# Reading a Helical Interface on Ribonuclease VapC

The target, ribonuclease VapC from Phyllobacteriaceae, poses a chemical problem: phenylalanines and small alanines lie among charged side chains, so a binder must cover nonpolar surface while accommodating the neighboring charges. All structures and binding effects described here come from computation, not from experiment.

Target sequence: MFVDTSAIVSIVVDEEDAGEFAACLARTSDRTIGAVTQVEAAISVGRYHGGDYSFGASQVADFVERAGIKVLDVPADLIDEVLKAYQRYGKGTGHRARLNFGDCFSYAFAKRLKAPLLFKGEDFSKTDIEAAL

The starting minibinder meets this site with its first helix: GLSRKNRKALQRNKISVILLTGELYEIEKEMFVDGNYSDELIEKFAELSEEWVEAKEMIEKLLAKKKRNDDDDDDDDDDDDKKKKR

The predicted pose of the binder on its target:
Amino acid sequence: MFVDTSAIVSIVVDEEDAGEFAACLARTSDRTIGAVTQVEAAISVGRYHGGDYSFGASQVADFVERAGIKVLDVPADLIDEVLKAYQRYGKGTGHRARLNFGDCFSYAFAKRLKAPLLFKGEDFSKTDIEAAL
Amino acid sequence: GLSRKNRKALQRNKISVILLTGELYEIEKEMFVDGNYSDELIEKFAELSEEWVEAKEMIEKLLAKKKRNDDDDDDDDDDDDKKKKR
Repeated sequence: MFVDTSAIVSIVVDEEDAGEFAACLARTSDRTIGAVTQVEAAISVGRYHGGDYSFGASQVADFVERAGIKVLDVPADLIDEVLKAYQRYGKGTGHRARLNFGDCFSYAFAKRLKAPLLFKGEDFSKTDIEAAL
Repeated sequence: GLSRKNRKALQRNKISVILLTGELYEIEKEMFVDGNYSDELIEKFAELSEEWVEAKEMIEKLLAKKKRNDDDDDDDDDDDDKKKKR
């Protein structure tokens, strides 16, 4: 299972859906994010805490460790897969999925790993990605 | 307010509750919906339930401390502003 930033943030800031995402994580020990995913989540959590980005980073790092999530490097050969995701579904293309920068990395990683994606919201559901929920 | 250390402890325990709730839900579903019982699952459920209770108790303790600190800070600030002469 690849975990999108949106699911991480939901758990770490205890949004309404946090329990549902945690239950989904519990179904498998195979849990993966990219390095860019962790950075995006840390910034988002830091923003939630009034711009305390070092606190946001520590919370996300603690969650990643405790949830047994493997963090992948972003290899240079992923670039083309990320750019193809943007060409197909990116918000600048007019596609209804409107994937942003981070979304295209989550998409590309999940496709490469042949893994379902855990995410919040409607954007990924308008792509061909397999949803973990 | 809470100190930075206690803020981290509060958040760590909140995350623990969320993760443990997910694990307990999946074990409960396996036992009671899927009908799969084992002594191992029952013992794991009991173990995680104890950890869940401990995390909940720590959250309550830290939130009570936060409430006392916030009330004391408001009272002290108001009193200090009004007491310029003695």

Each variant is built on the incumbent, the best design so far, and compared with it. Residues belong to the binder unless marked as the target's.

## 1. I18→L + E26→K

Problem: I18 packs against target I11, D14 and A18, while E26 touches target A26 and forms a salt bridge with target R27. How would I18→L + E26→K change the interaction?

Solution: It is predicted to weaken it greatly, leaving no reliable pose. Lysine may repel target R27, but reshaping position 18 could also contribute.

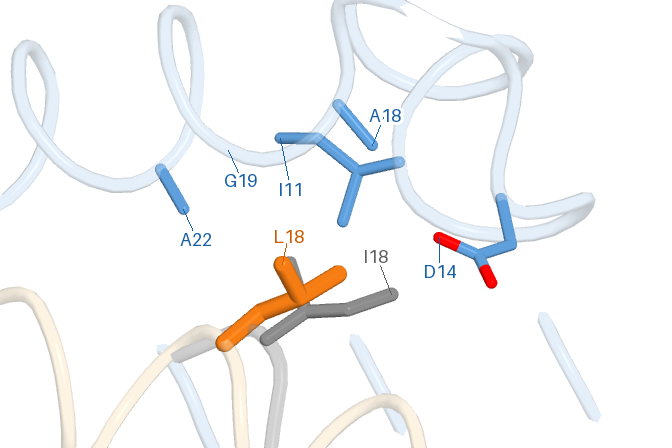
I18→L near target I11, D14 and A18, with the old side chain gray, the new one orange and target residues blue. Here and below, any dashes link polar atoms that lie close in one sampled model; some don't hold up in repeat predictions, and the text doesn't count them.

## 2. L19→R

Problem: L19 rests on target F63 and A67. Where does L19→R land relative to the incumbent?

Solution: Below it in the predictions, without a dependable pose. Arginine probably cannot reproduce leucine's fit on this nonpolar patch.

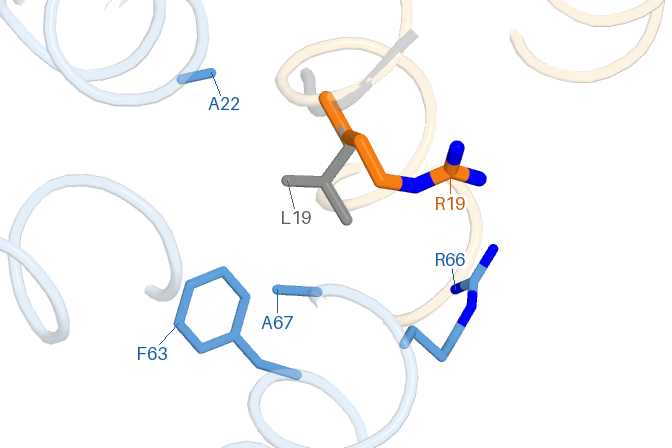
L19→R, overlaid on the earlier pose, near target F63, R66 and A67.

## 3. L19→E

Problem: Does L19→E, replacing the same leucine on target F63 and A67, improve or worsen binding?

Solution: Neither; it is predicted to be neutral. However, the binder docks differently and E19 has no lasting contact, so the tie does not show that glutamate suits the patch.

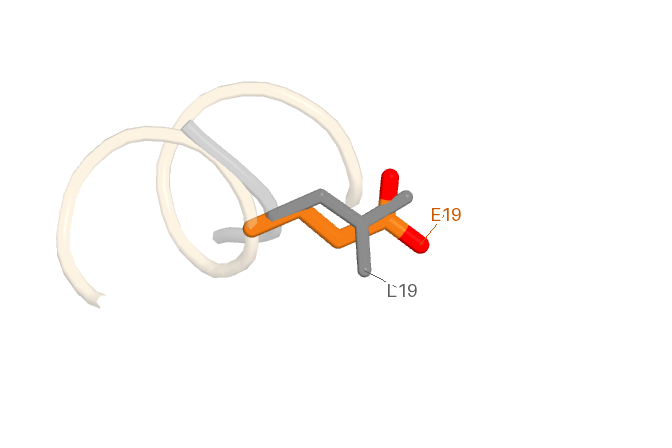
L19→E with the binders overlaid and no target residue within drawing range.

## 4. L19→Y

Problem: How would L19→Y, putting a ring in leucine's place at target F63 and A67, change the interaction?

Solution: It is expected to weaken it. The pose changes and Y19 finds no stable partner. All three replacements fail to keep leucine's contacts, suggesting that this pose depends on its compact, nonpolar shape.

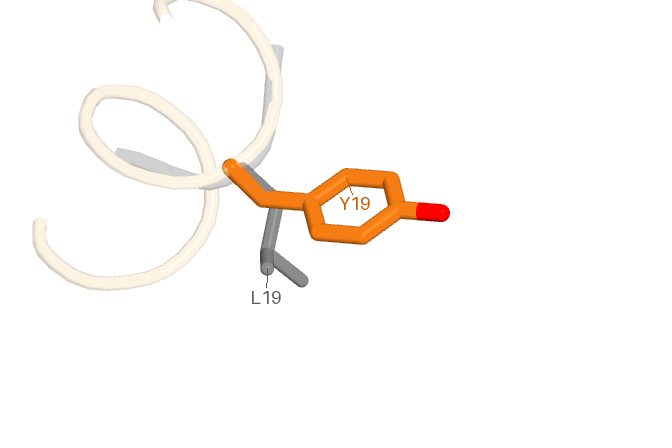
L19→Y with the binders overlaid and no target residue nearby.

## 5. Y25→R

Problem: Y25 lies against target A23. Where does Y25→R land?

Solution: Above the incumbent in predicted binding, so it is carried forward. R25 only grazes target G19 and E20. Attraction to the glutamate may help, although no salt bridge appears.

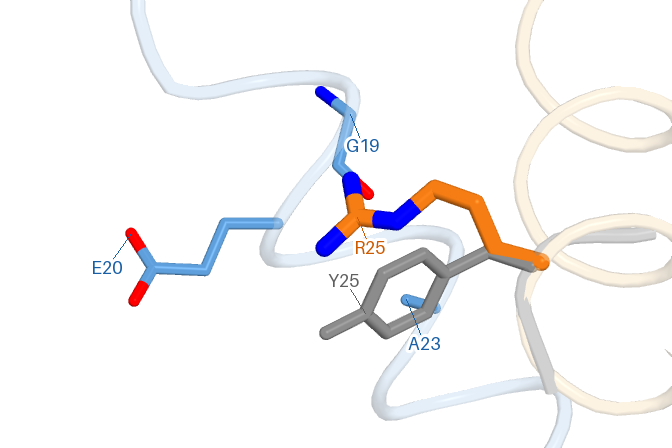
Y25→R near target G19, E20 and A23.

## 6. Q11→L + E26→W

Problem: Q11 packs against target F55 and Q59, and E26 against target A26 and R27. Does Q11→L + E26→W improve or worsen binding?

Solution: It sharply worsens predicted binding. L11 keeps both partners, while W26 touches only target R27. Lost polarity or added bulk may be responsible, but neither mutation is isolated.

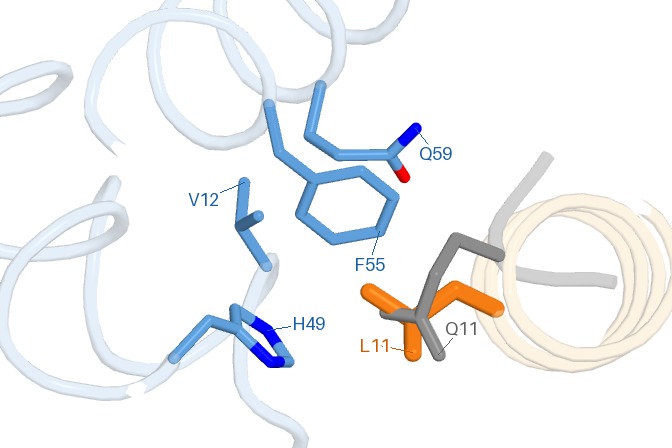
Q11→L near target F55 and Q59.

## 7. S16→A + G22→A

Problem: S16 hydrogen-bonds to target R66, and G22 skims target A22, A23 and A26. How would S16→A + G22→A change the interaction?

Solution: It is predicted to strengthen it, and both mutations join the incumbent. A16 packs against target R66 and binder A22 against target A22, though R12 loses its backbone hydrogen bond to target R66. Alanine favors helices and offers a small nonpolar surface, which could help at either position.

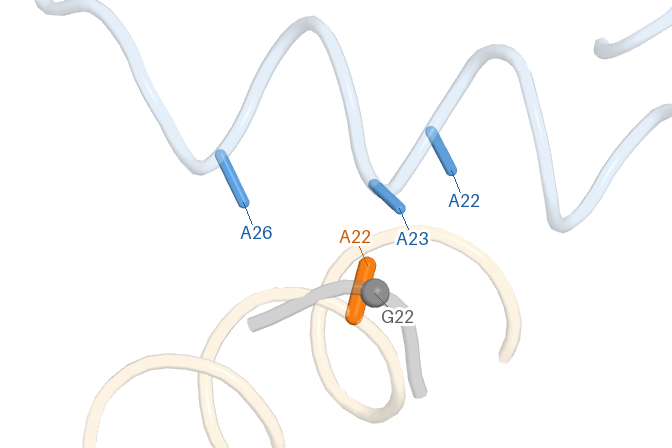
G22→A near target A22, A23 and A26.

## 8. R4→M

Problem: R4 forms a salt bridge with target D52, hydrogen-bonds to target S54 and touches target F55. Where does R4→M land?

Solution: On par in the predictions, so arginine stays. M4 keeps only the contact with target F55, suggesting that these polar links are dispensable.

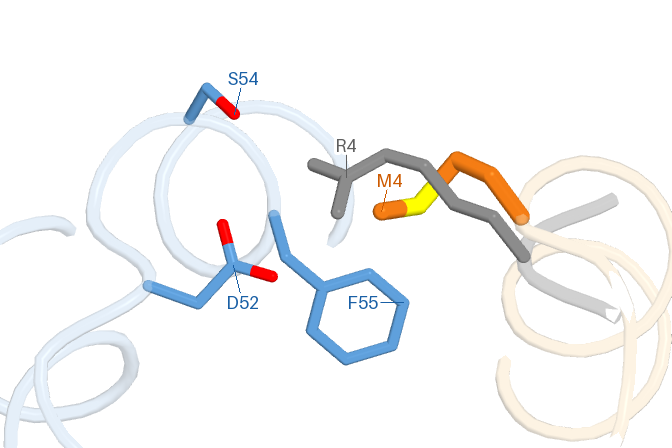
R4→M near target D52, S54 and F55.

## 9. K8→T

Problem: K8 lies against target F55. Does K8→T improve or worsen binding?

Solution: Neither, by prediction, and lysine stays. The shorter T8 just brushes target F55 and Q59, and R4 no longer packs against target F55. This packing apparently contributes little.

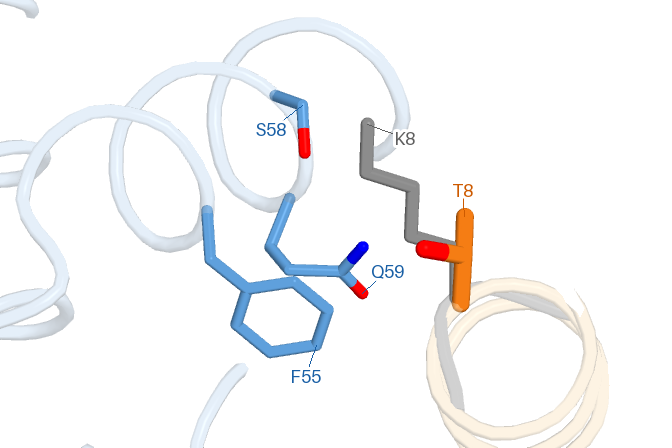
K8→T near target F55, S58 and Q59.

## 10. Q11→N + E26→Q

Problem: Q11 contacts target F55 and Q59, while E26 touches target A26 and pairs its charge with target R27. How would Q11→N + E26→Q change the interaction?

Solution: Little change is expected, and neither is kept. N11 packs against and hydrogen-bonds to target Q59, Q26 touches only target A26, and R4 leaves target F55. The salt bridge seems expendable, unless the new hydrogen bond compensates.

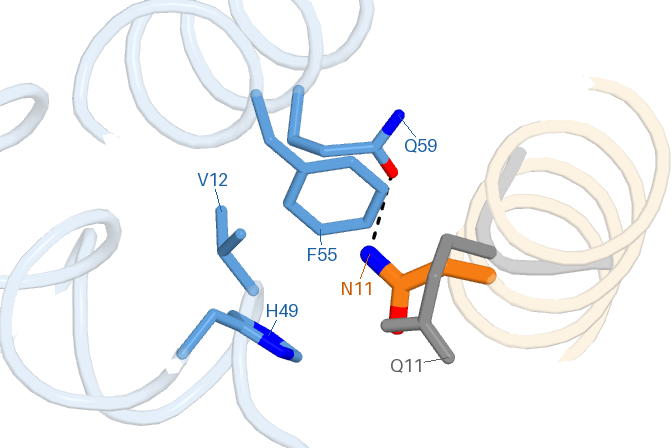
Q11→N near target F55 and Q59.

## 11. L19→K + A22→R

Problem: L19 packs against target F63 and R66, and binder A22 against target A22. Where does L19→K + A22→R land?

Solution: Far below the incumbent in the predictions, with no credible pose. Both mutations put long, charged side chains at close, nonpolar contacts, so either could be disruptive.

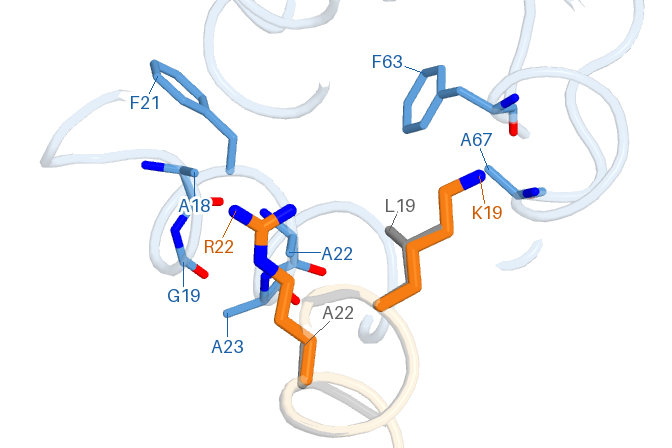
L19→K + A22→R, overlaid on the earlier pose, near target A22, A23, F63 and A67.

## 12. E23→P + E51→L

Problem: E23 lightly touches target A26, as does E51, on the second helix, target R66. Does E23→P + E51→L improve or worsen binding?

Solution: Predicted binding is much worse, and no reliable pose emerges. Proline may distort the binding helix, while leucine removes a negative charge near target R66. Their effects cannot be separated.

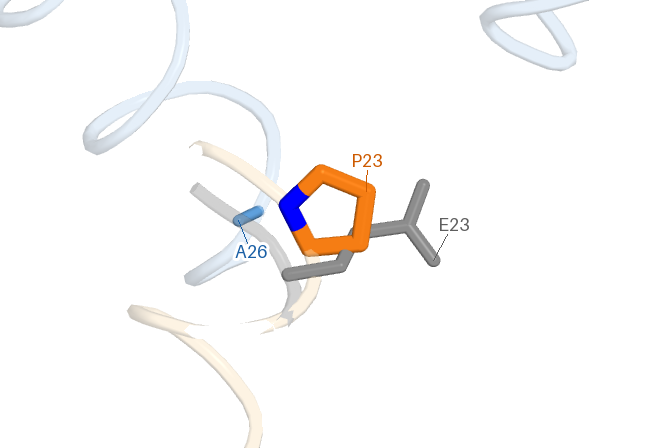
E23→P, overlaid on the earlier pose, near target A26.

## 13. Q11→G + L48→K

Problem: Q11 packs against target F55 and Q59, while L48, on the second helix, has no lasting target contact. How would Q11→G + L48→K change the interaction?

Solution: It is predicted to strengthen it, and both mutations are carried forward. G11 scarcely reaches target Q59, and K48 stays off the interface. K8 gains a backbone hydrogen bond to target Q59 and binder A22 adds packing against target A23, while R4 leaves target F55. Glycine may let the helix settle closer, but K48 could also contribute.

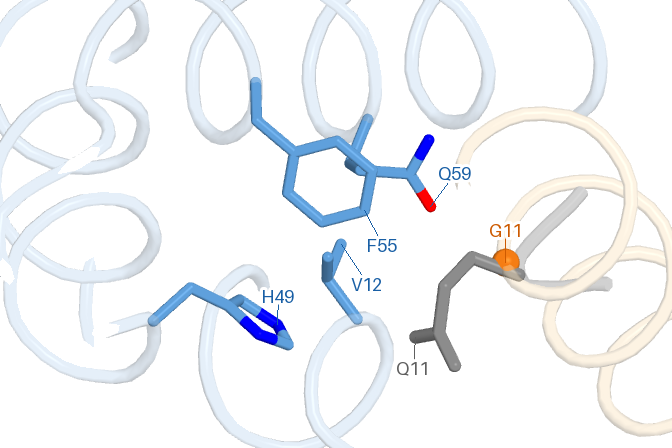
Q11→G near target F55 and Q59.

## 14. F32→T

Problem: F32, late in the first helix, has no persistent target contact. Where does F32→T land?

Solution: Level in the predictions, and it is not kept. T32 also lacks a partner, which probably explains why losing the ring matters little.

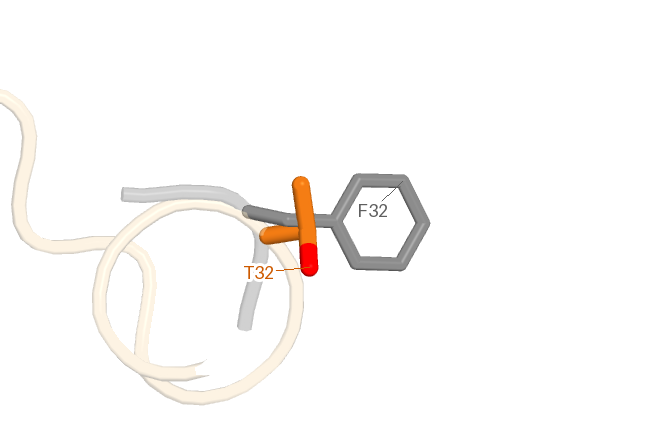
F32→T, with no target residue nearby.

## 15. K85→V

Problem: K85, in the terminal loop, has no regular target partner. Does K85→V improve or worsen binding?

Solution: It looks neutral in the computation, so lysine stays. V85 makes no lasting contact either, suggesting little role for this charge.

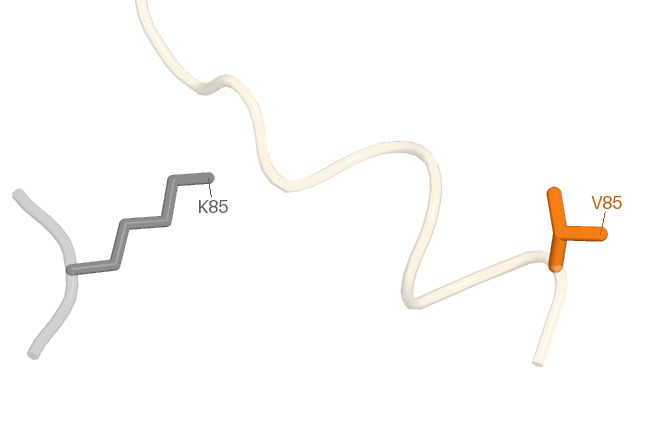
K85→V with the binders overlaid and no target residue nearby.

## 16. D34→G + A55→H

Problem: Neither D34 in the first helix nor A55 in the second consistently touches the target. How would D34→G + A55→H change the interaction?

Solution: It likely would not change predicted binding, and neither is kept. G34 remains uninvolved, H55 grazes target R66, and binder A22 loses target A23. These shifts seem too minor to matter.

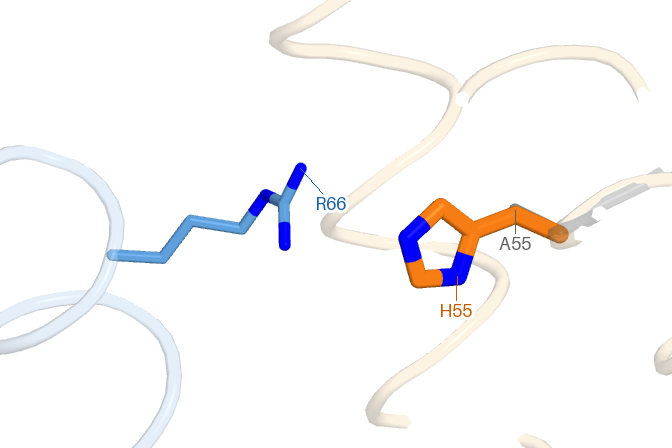
A55→H near target R66.

## 17. R4→M + E50→Q

Problem: R4 bonds with target D52 and S54, while E50, on the second helix, has no stable contact. Where does R4→M + E50→Q land?

Solution: On par in the predictions, leaving the incumbent unchanged. M4 only skims target D52 and F55, and Q50 has no partner. Again, R4's polar links appear optional.

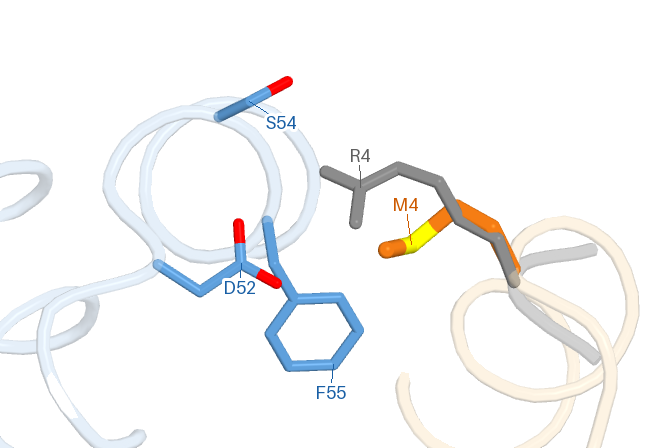
R4→M near target D52, S54 and F55.

## 18. R68→E + D77→T

Problem: R68, in the second helix, and D77, in a loop, lack lasting target contacts. Does R68→E + D77→T improve or worsen binding?

Solution: The predicted effect is neutral, and neither is kept. Both replacements stay off the interface, where their charges probably matter little.

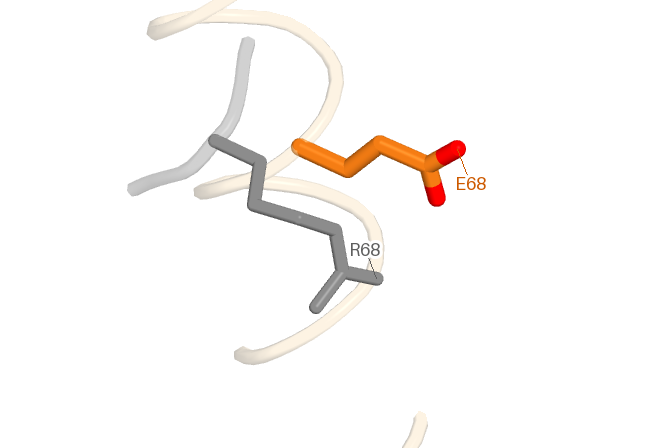
R68→E, with no target residue nearby.

## 19. D71→A

Problem: D71, in the second helix, has no consistent target contact. How would D71→A change the interaction?

Solution: No real change is expected, so aspartate stays. A71 also finds no partner, suggesting that this position lies outside the binding face.

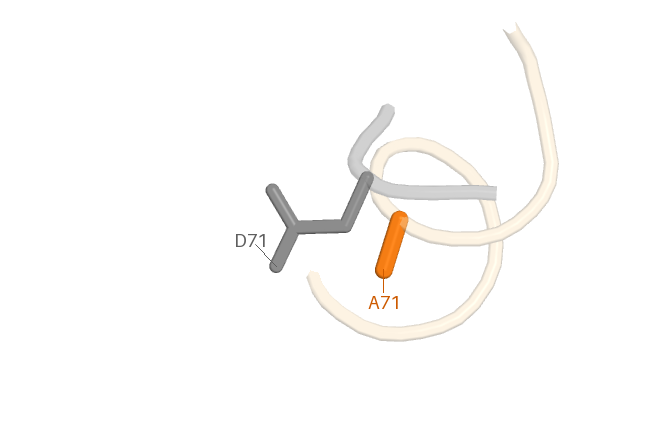
D71→A, with no target residue nearby.

## What this target wants

The best design is variant 13, carrying Q11→G + S16→A + G22→A + Y25→R + L48→K. Its predicted binding is far better than the starting design's, and its modelled interface is confident.

Final sequence: GLSRKNRKALGRNKIAVILLTAELREIEKEMFVDGNYSDELIEKFAEKSEEWVEAKEMIEKLLAKKKRNDDDDDDDDDDDDKKKKR

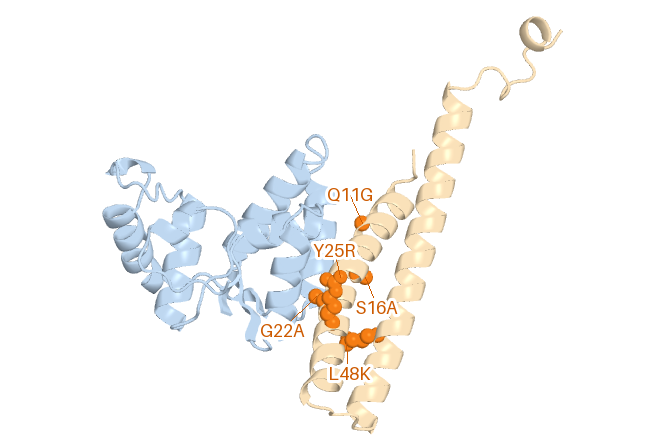
The final complex, with the target pale blue, the binder pale orange and side chains that differ from the start as orange spheres.

The predictions favor a nonpolar stripe along the first helix: I15 against target V12 and F63, I18 against target D14 and A18, and L19 against target F63, R66 and A67. They also favor small residues at 11, 16 and 22, although these gains come from paired mutations. Arginine at 25, near target E20, is the only single mutation with a predicted gain.

Polar contacts frame this stripe. R4 and R7 pair with target D52, E51 pairs with target R66, K8 and R12 touch target Q59 and D62 respectively, and E26 lies against target R27. Positions 4 and 8 tolerate the substitutions tried, as do several away from the interface.

The predictions argue against replacing L19 with a charged or aromatic residue, which unsettles or changes the pose. On weaker evidence from paired mutations, they also discourage a long, charged side chain at 22, proline at 23, and lysine or tryptophan at 26.